# Substitutions in a minibinder against a phage integrase domain

The site on the target, the N-terminal SAM-like domain of a bacterial phage integrase, posed a mixed chemical problem. Tyrosines and leucines lay among lysines and polar loops, so a binder had to cover greasy surface while accommodating charges and hydrogen-bonding groups close by. All complexes described here were modelled, and the binding outcomes are predictions drawn from them rather than measurements.

Target sequence: MTPASDANFKHNYQTHLKHLRLKGLQPKTIDAYARAIRRVGAYFDYRIDDLSDAQLTDYFTSVLNEQSWSTIKQDLYGLKFYYTHVLRKPWTNTNLIKLRIPTHRDRSFQTIVTSHSDAS

Starting minibinder, 87 residues: SLKEEILNELKSFLENVEAKSNDDLVDKVDDKIFDIMFKYFESDEAIDLGHLALNATYRVADKYLGKVSVDELIEKILKQIIKEINQ

Predicted structure:
Amino acid sequence: MTPASDANFKHNYQTHLKHLRLKGLQPKTIDAYARAIRRVGAYFDYRIDDLSDAQLTDYFTSVLNEQSWSTIKQDLYGLKFYYTHVLRKPWTNTNLIKLRIPTHRDRSFQTIVTSHSDAS
Amino acid sequence: SLKEEILNELKSFLENVEAKSNDDLVDKVDDKIFDIMFKYFESDEAIDLGHLALNATYRVADKYLGKVSVDELIEKILKQIIKEINQ
């Protein structure tokens, strides 16, 4: 653990909350996206600002085994919001994020999310 | 248009959803809206429309939960979604 890492996460988390409120989202959606960042943060020892494709795959594989599909989607959109509005990194999705979501026959895990720099 | 596609998906879902209670309905609508947002993950417009639909859903739930039948809540949610998306 590093004090600089903790301070950076705490600052960016508060910025995340500020942007969620400014977006005009309802409290339940704000809570879901705030919890998403806390879950992702806890998994990566609060170092989430430059996650690779491999790290994201590991995280979402872990969540798939432990959490509902609803939680996975909330983490995905919470993280997309964080990268877009807090980090101001392009969320390039030349890939990929095709979960095979229902036809109710197959919910196979696949590559879910990439950062913009890792998409190529 | 994407707005029309999303409204049609939500309308079709609401016409066919089976829910055991008002709380169950709201959970299912929330989940469907996130499914739609995921389907169009690359579209900022789709994500914005999904957020408007979530807002509409929770405004209706906050006002009417426990006060109306499931079928009446369905109609109120759909009406509110259409209203907020078209504002």
């Amino acid at each position: 653990m590093t004090p600089a890492s903790d301070a950076n996460f705490k600052h960016n988390y508060q910025t995340h909350l500020k942007h969620l409120r400014l977006k005009g989202l309802q409290p339940k959606t704000i809570d879901a996206y705030a919890r998403a960042i806390r879950r992702v943060g806890a998994y990566f020892d609060y170092r989430i600002d430059d996650l690779s494709d491999a790290q994201l795959t590991d995280y979402f594989t872990s969540v798939l085994n432990e959490q509902s599909w609803s939680t996975i989607k909330q983490d995905l959109y919470g993280l997309k919001f964080y990268y877009t509005h807090v980090l101001r990194k392009p969320w390039t999705n030349t890939n990929l994020i095709k979960l095979r979501i229902p036809t109710h026959r197959d919910r196979s895990f696949q590559t879910i999310v990439t950062s913009h720099s890792d998409a190529s | 248009s994407l707005k029309e596609e999303i409204l049609n998906e939500l309308k079709s879902f609401l016409e066919n959803v089976e829910a055991k209670s008002n709380d169950d309905l709201v959970d299912k609508v929330d989940d469907k809206i996130f499914d739609i947002m995921f389907k169009y993950f690359e579209s900022d417009e789709a994500i914005d429309l999904g957020h408007l639909a979530l807002n509409a859903t929770y405004r209706v739930a906050d006002k009417y939960l426990g006060k109306v039948s499931v079928d009446e809540l369905i109609e109120k949610i759909l009406k509110q979604i259409i209203k907020e998306i078209n504002q």

Each mutant was made from the baseline, meaning the best design at that point, and compared with it. All substitutions were in the binder.

## Ile47Asp

For the Ile47Asp mutant, predicted binding was better than for the starting design. On binder helix 3, isoleucine had rested against target Tyr77 and Lys80. Aspartate instead formed a salt bridge with Lys80, and binder Asn55 gained contact with target Leu25. Pairing the lysine's charge was probably worth more than the nonpolar contact given up. This mutant became the baseline.

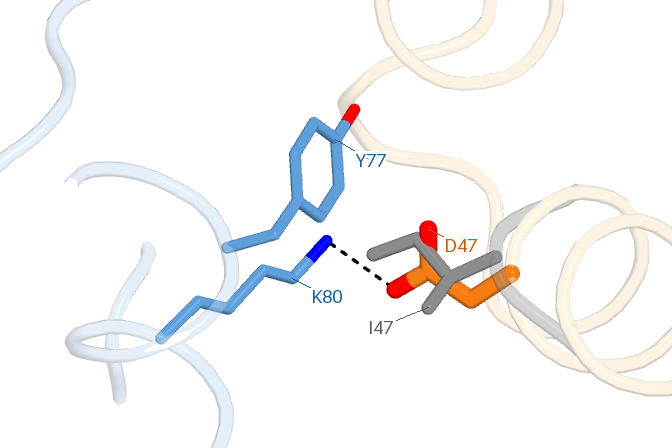
Ile47Asp, with the old side chain in gray, the new one in orange, and target Tyr77 and Lys80 in blue. These views use one predicted model apiece and draw its polar contacts as dashes; the text counts only contacts that most of the models share.

## Asp31Ala

With Asp31Ala in place, the design was predicted to roughly match the baseline as a binder. In the baseline, this helix 2 aspartate made a backbone hydrogen bond to target Lys73, whereas alanine only grazed that lysine. The carboxylate apparently contributed little in this setting. Asp31 stayed.

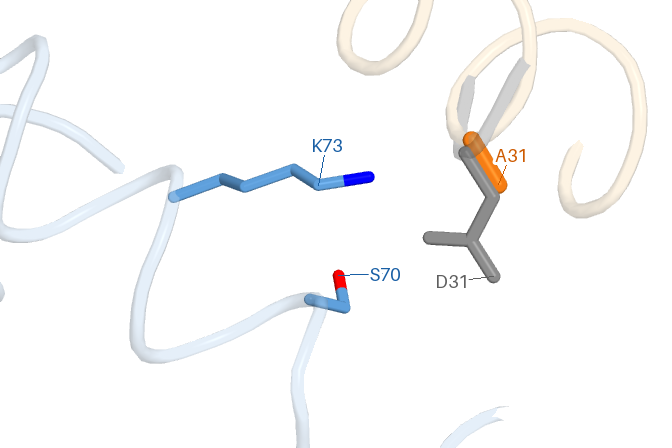
Asp31Ala with target Ser70 and Lys73.

## Arg59Lys

The Arg59Lys mutant was expected to bind more weakly than the baseline. At this helix 3 position, both residues carried a positive charge and lay against target Gln26, so the contacts did not explain the drop. Arginine's flat guanidinium group may have covered the glutamine better. Arg59 was kept.

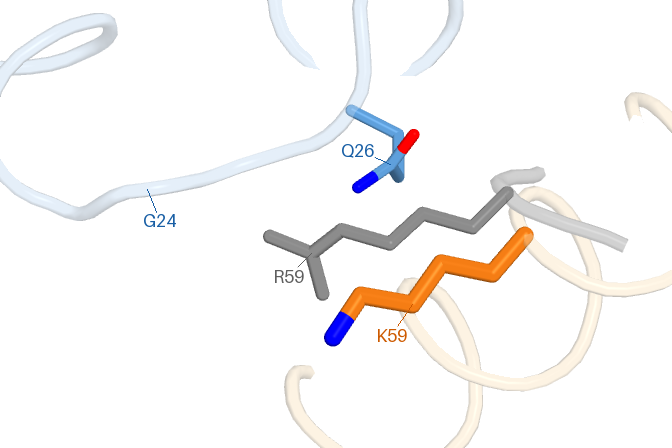
Arg59Lys with target Gly24 and Gln26.

## His51Ile

For His51Ile, computed binding was far worse. On helix 3, the histidine had nestled against target Leu25 and Tyr33 and hydrogen-bonded to the tyrosine. The mutant could not be placed reliably on the target, leaving its contacts unknown. A branched hydrocarbon offers neither a flat ring nor a polar atom, which may account for the loss. The substitution was dropped.

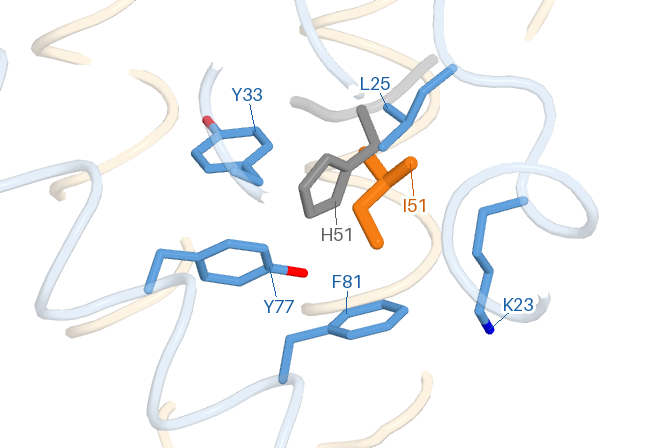
His51Ile with target Leu25, Tyr33 and Tyr77 among the surrounding residues.

## Met37Ile

Met37Ile left the baseline as much the better predicted binder. The helix 2 methionine had leaned on target Tyr77 and made a backbone hydrogen bond to it. No trustworthy binding arrangement emerged for the mutant. Isoleucine is also hydrophobic, but it branches near the backbone and perhaps could not follow the path of the flexible methionine. Met37 remained.

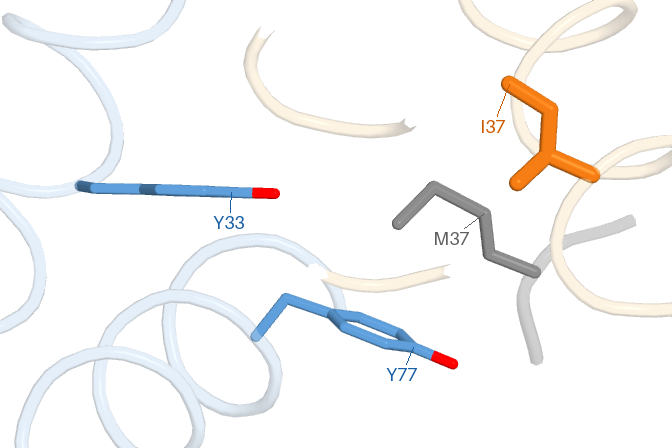
Met37Ile with target Tyr33 and Tyr77.

## Phe38His

The Phe38His mutant was expected to bind far more weakly. From helix 2, phenylalanine had touched target Trp69, Leu76 and Tyr77, with a backbone hydrogen bond to Tyr77. The mutant's position on the target was uncertain, but a smaller, more polar ring was plausibly a poor partner for this hydrophobic patch. Phe38 was retained.

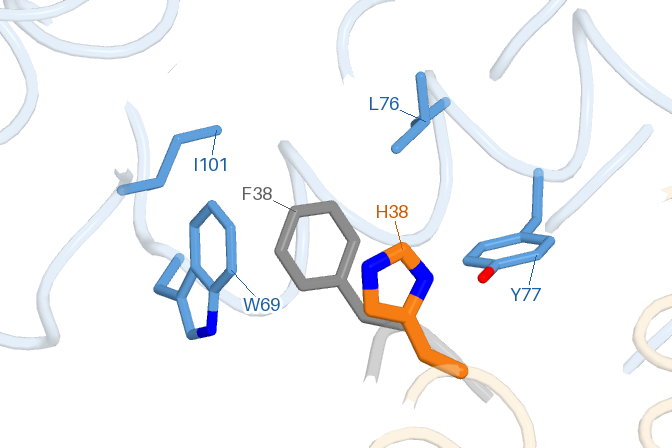
Phe38His with target Trp69, Leu76, Tyr77 and Ile101.

## Asn55His

For Asn55His, modelled binding fell sharply. The helix 3 asparagine had hydrogen-bonded to the backbone of target Gly24 and Gln26 while touching Leu25 and Gln26. Histidine kept only the packing against Gln26, and binder Arg59 lost its own contact with that residue. The compact amide seemed to suit this target loop in a way the ring could not. The baseline stood.

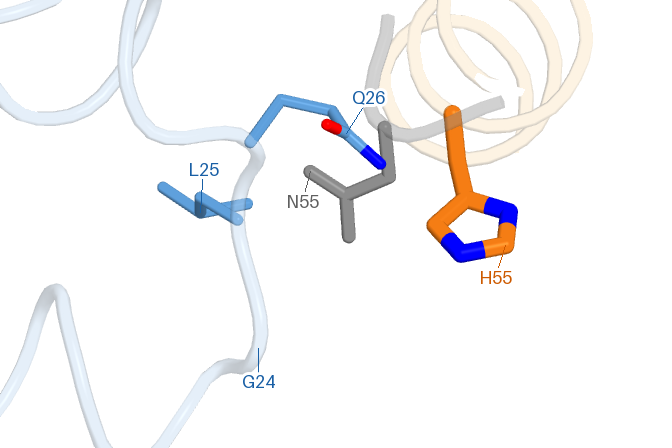
Asn55His with target Gly24, Leu25 and Gln26.

## His51Tyr

Against His51Tyr, the baseline remained the better predicted binder by a wide margin. The mutant gave no dependable complex, so nothing could be said about what replaced histidine's contacts with target Leu25 and Tyr33. Tyrosine is aromatic and can hydrogen-bond, but it may have been too long for the space. Together with the isoleucine result, this suggested that both size and polarity mattered. His51 stayed.

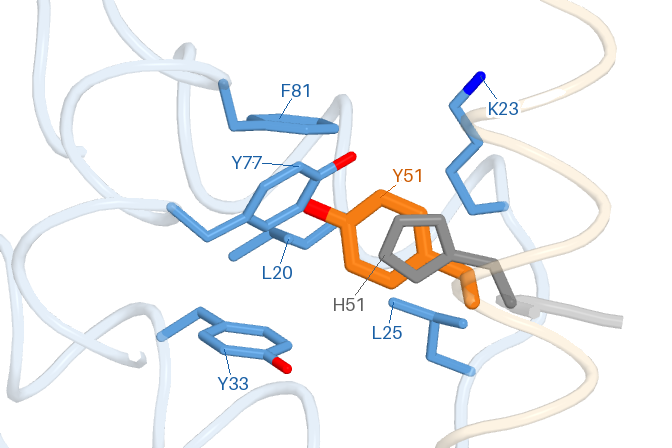
His51Tyr with nearby target residues including Leu25, Tyr33 and Phe81.

## Phe34Tyr

The Phe34Tyr mutant was expected to bind more tightly than the baseline. The helix 2 ring still sat against target Tyr33, Lys73 and Tyr77, and the residue now also hydrogen-bonded to Tyr33. Elsewhere, binder Asp31 lost its backbone hydrogen bond to target Lys73, and binder Arg59 lost contact with target Gln26. Adding a hydroxyl while preserving the aromatic packing apparently outweighed those losses. Tyr34 was carried forward.

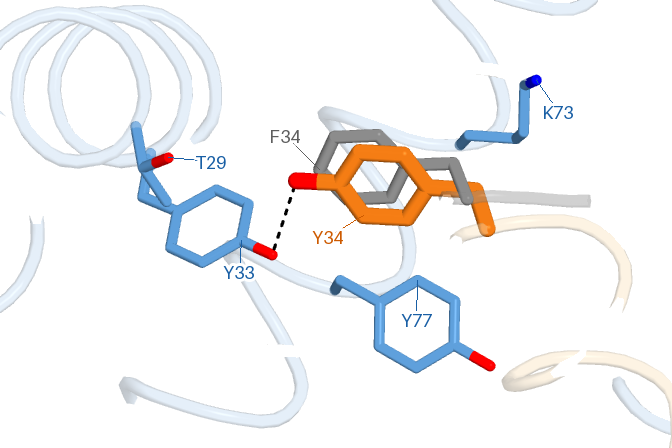
Phe34Tyr with target Thr29, Tyr33, Lys73 and Tyr77.

## His51Asn

For His51Asn, predicted binding was far worse. Asparagine still touched target Leu25 and hydrogen-bonded to Tyr33, but no longer packed against that tyrosine. Binder Tyr34 also lost its hydrogen bond to target Tyr33, and binder Tyr58 its contact with target Gln26. A hydrogen bond alone therefore seemed insufficient at position 51, where histidine supplied a compact ring as well. The substitution was discarded.

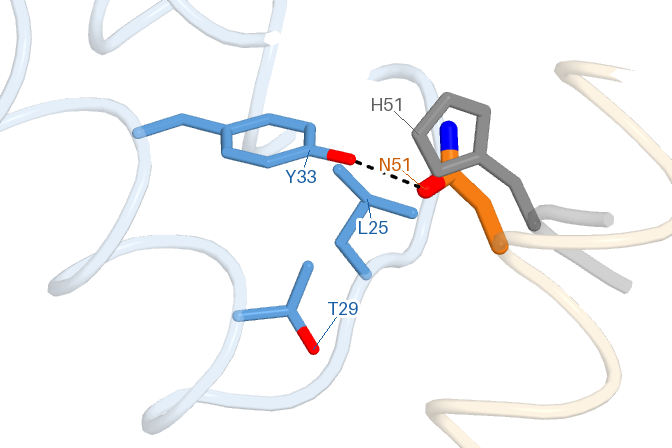
His51Asn with target Leu25, Thr29 and Tyr33.

## Asn8Glu

With Asn8Glu, the design about equalled the baseline in computed binding. Neither residue made lasting contact with the target from this helix 1 position, which probably explained why the added charge mattered little. Binder Arg59 regained contact with target Gln26, without evident benefit. Asn8 was kept.

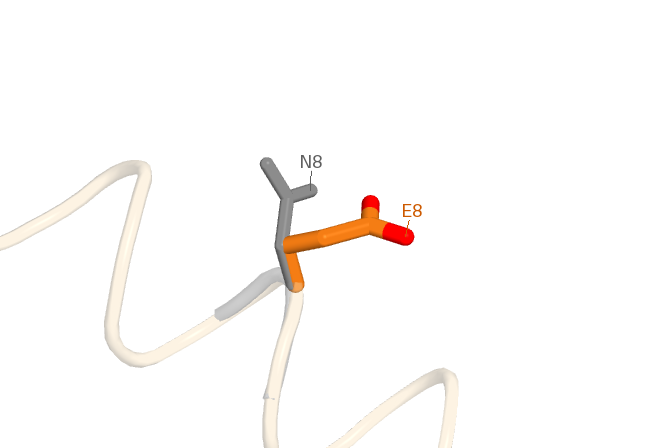
Asn8Glu, with no target residue near enough to be drawn.

## Met37Tyr

The Met37Tyr mutant was expected to bind much more weakly. Tyrosine preserved both the packing and the backbone hydrogen bond with target Tyr77, but binder Tyr34 lost its hydrogen bond to target Tyr33. The bulky ring may have disturbed this neighbour, one helical turn away. As with isoleucine, the result suggested a need for a slim, flexible chain, and Met37 stayed.

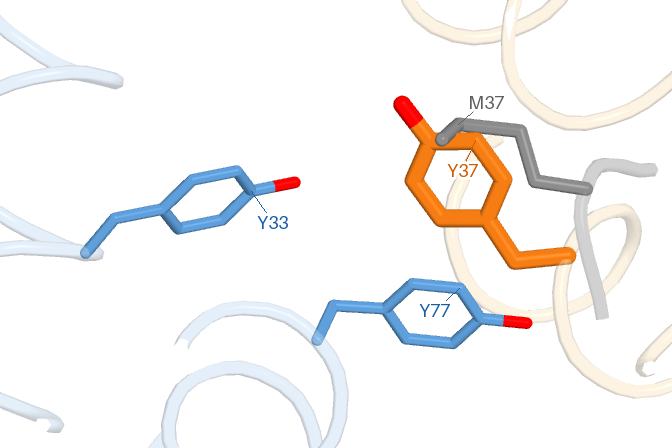
Met37Tyr with target Tyr33 and Tyr77.

## Phe41Gln

For Phe41Gln, modelled binding improved. From a binder loop, phenylalanine had contacted target Leu76, Tyr77, Lys80 and Trp91, with a backbone hydrogen bond to Lys80. Glutamine took different partners, lying against target Asn93 and hydrogen-bonding to it and to the backbone of Ile97. Binder Phe38 also gained contact with target Ile97. The amide's hydrogen bonds, perhaps helped by this neighbouring contact, appeared to more than repay the lost hydrophobic packing. Gln41 entered the baseline.

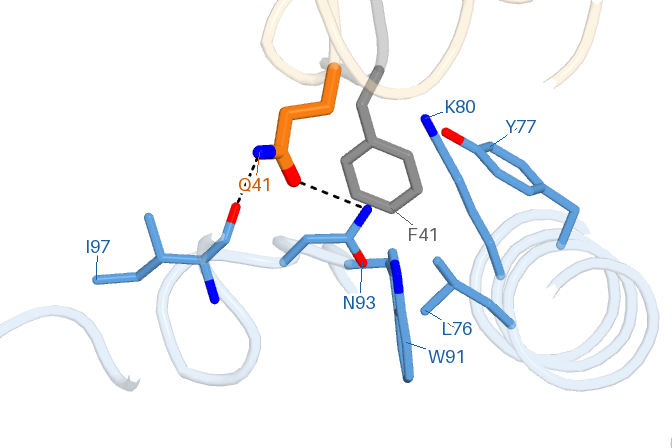
Phe41Gln with target Leu76, Tyr77, Lys80, Trp91, Asn93 and Ile97.

## Arg59His

Arg59His left the baseline far ahead as a predicted binder. Arginine lay against target Gln26 in this baseline, while the shorter histidine scarcely reached it. Since lysine had also fallen short, both reach and the guanidinium group may have mattered, although the arginine contact had come and gone in earlier models. Arg59 was retained.

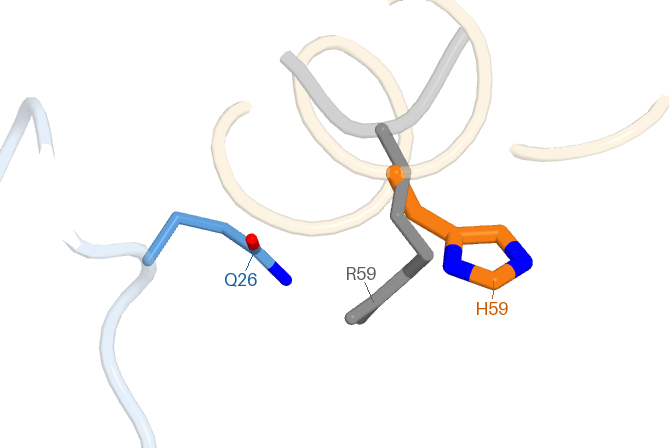
Arg59His with target Gln26.

## Tyr34Thr

The Tyr34Thr mutant was expected to bind far less tightly. Threonine touched target Lys73 and hydrogen-bonded to it, but gave up the hydrogen bond to Tyr33 and the packing against Tyr33 and Tyr77. A hydroxyl on a short side chain was apparently no replacement for a ring that reached both target tyrosines. Tyr34 remained.

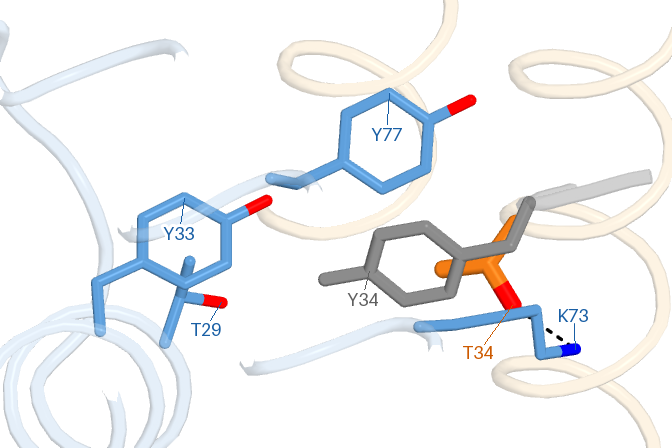
Tyr34Thr with target Thr29, Tyr33, Lys73 and Tyr77.

## Asp48Glu

For Asp48Glu, predicted binding was essentially unchanged. Either acid formed a salt bridge from helix 3 to target Lys23, whose flexible side chain could presumably adjust to the extra methylene group. The baseline kept Asp48.

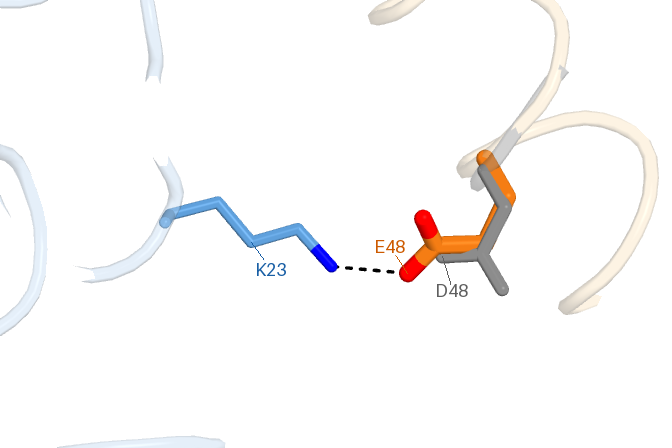
Asp48Glu with target Lys23.

## Asp30Pro and Leu65Lys

With Asp30Pro and Leu65Lys together, the mutant was predicted to outperform the baseline as a binder. Neither position 30, in helix 2, nor position 65, in a loop, held a persistent target contact before or after. Binder Tyr34, however, gained contact with target Gln74. Proline may have adjusted the helix, and lysine may have suited an exposed loop, but the contacts offered little explanation and neither substitution was tested alone. Both were carried forward.

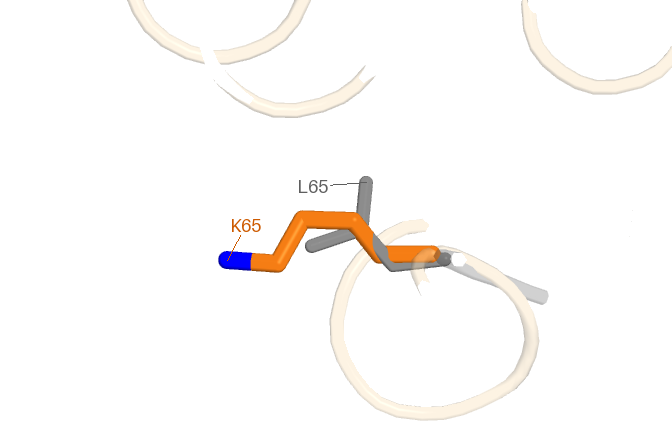
Leu65Lys, with no target residue within drawing range.

## The resulting design

The best design overall carried Asp30Pro, Phe34Tyr, Phe41Gln, Ile47Asp and Leu65Lys. It was predicted to bind far better than the starting design, and its interface was modelled with confidence.

Final sequence: SLKEEILNELKSFLENVEAKSNDDLVDKVPDKIYDIMFKYQESDEADDLGHLALNATYRVADKYKGKVSVDELIEKILKQIIKEINQ

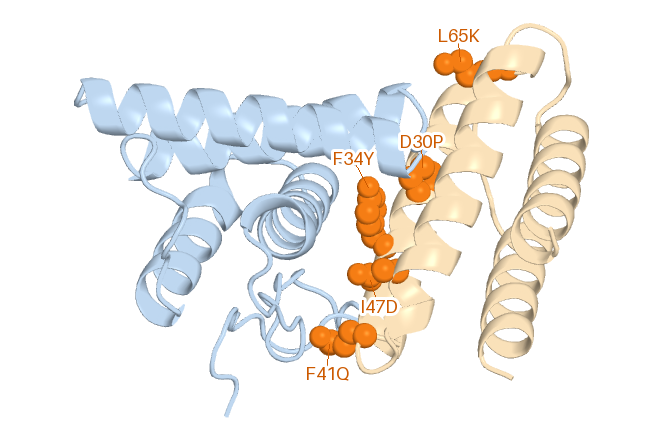
The whole final complex, with the target in pale blue, the binder in pale orange, and side chains that differ from the start as orange spheres.

## What this target wanted from a binder

The predictions favored a closely fitted core around target Tyr33 and Tyr77. On binder helix 2, this meant tyrosine at 34 for ring packing plus a hydrogen bond, flexible methionine at 37, and nonpolar phenylalanine at 38, which in the final model lay against target Leu96 and Phe109. On helix 3, it meant histidine at 51 to both touch and hydrogen-bond to target Tyr33, asparagine at 55 to engage the backbone of target Gly24 and Gln26, and arginine at 59 to reach that glutamine.

Around this core, the predictions favored polar partners: glutamine at binder position 41 beside target Asn93, aspartate at 47 for target Lys80, and either acid at 48 for target Lys23. Binder positions 8 and 31 tolerated the substitutions tried. Binder Asp35 and Tyr58 also contacted the target but were never varied.

The changes to avoid, on these predictions, were branched or bulky residues at 37, a polar ring at 38, loss of the ring at 34, and replacement of His51, Asn55 or Arg59, where even chemically related side chains weakened computed binding.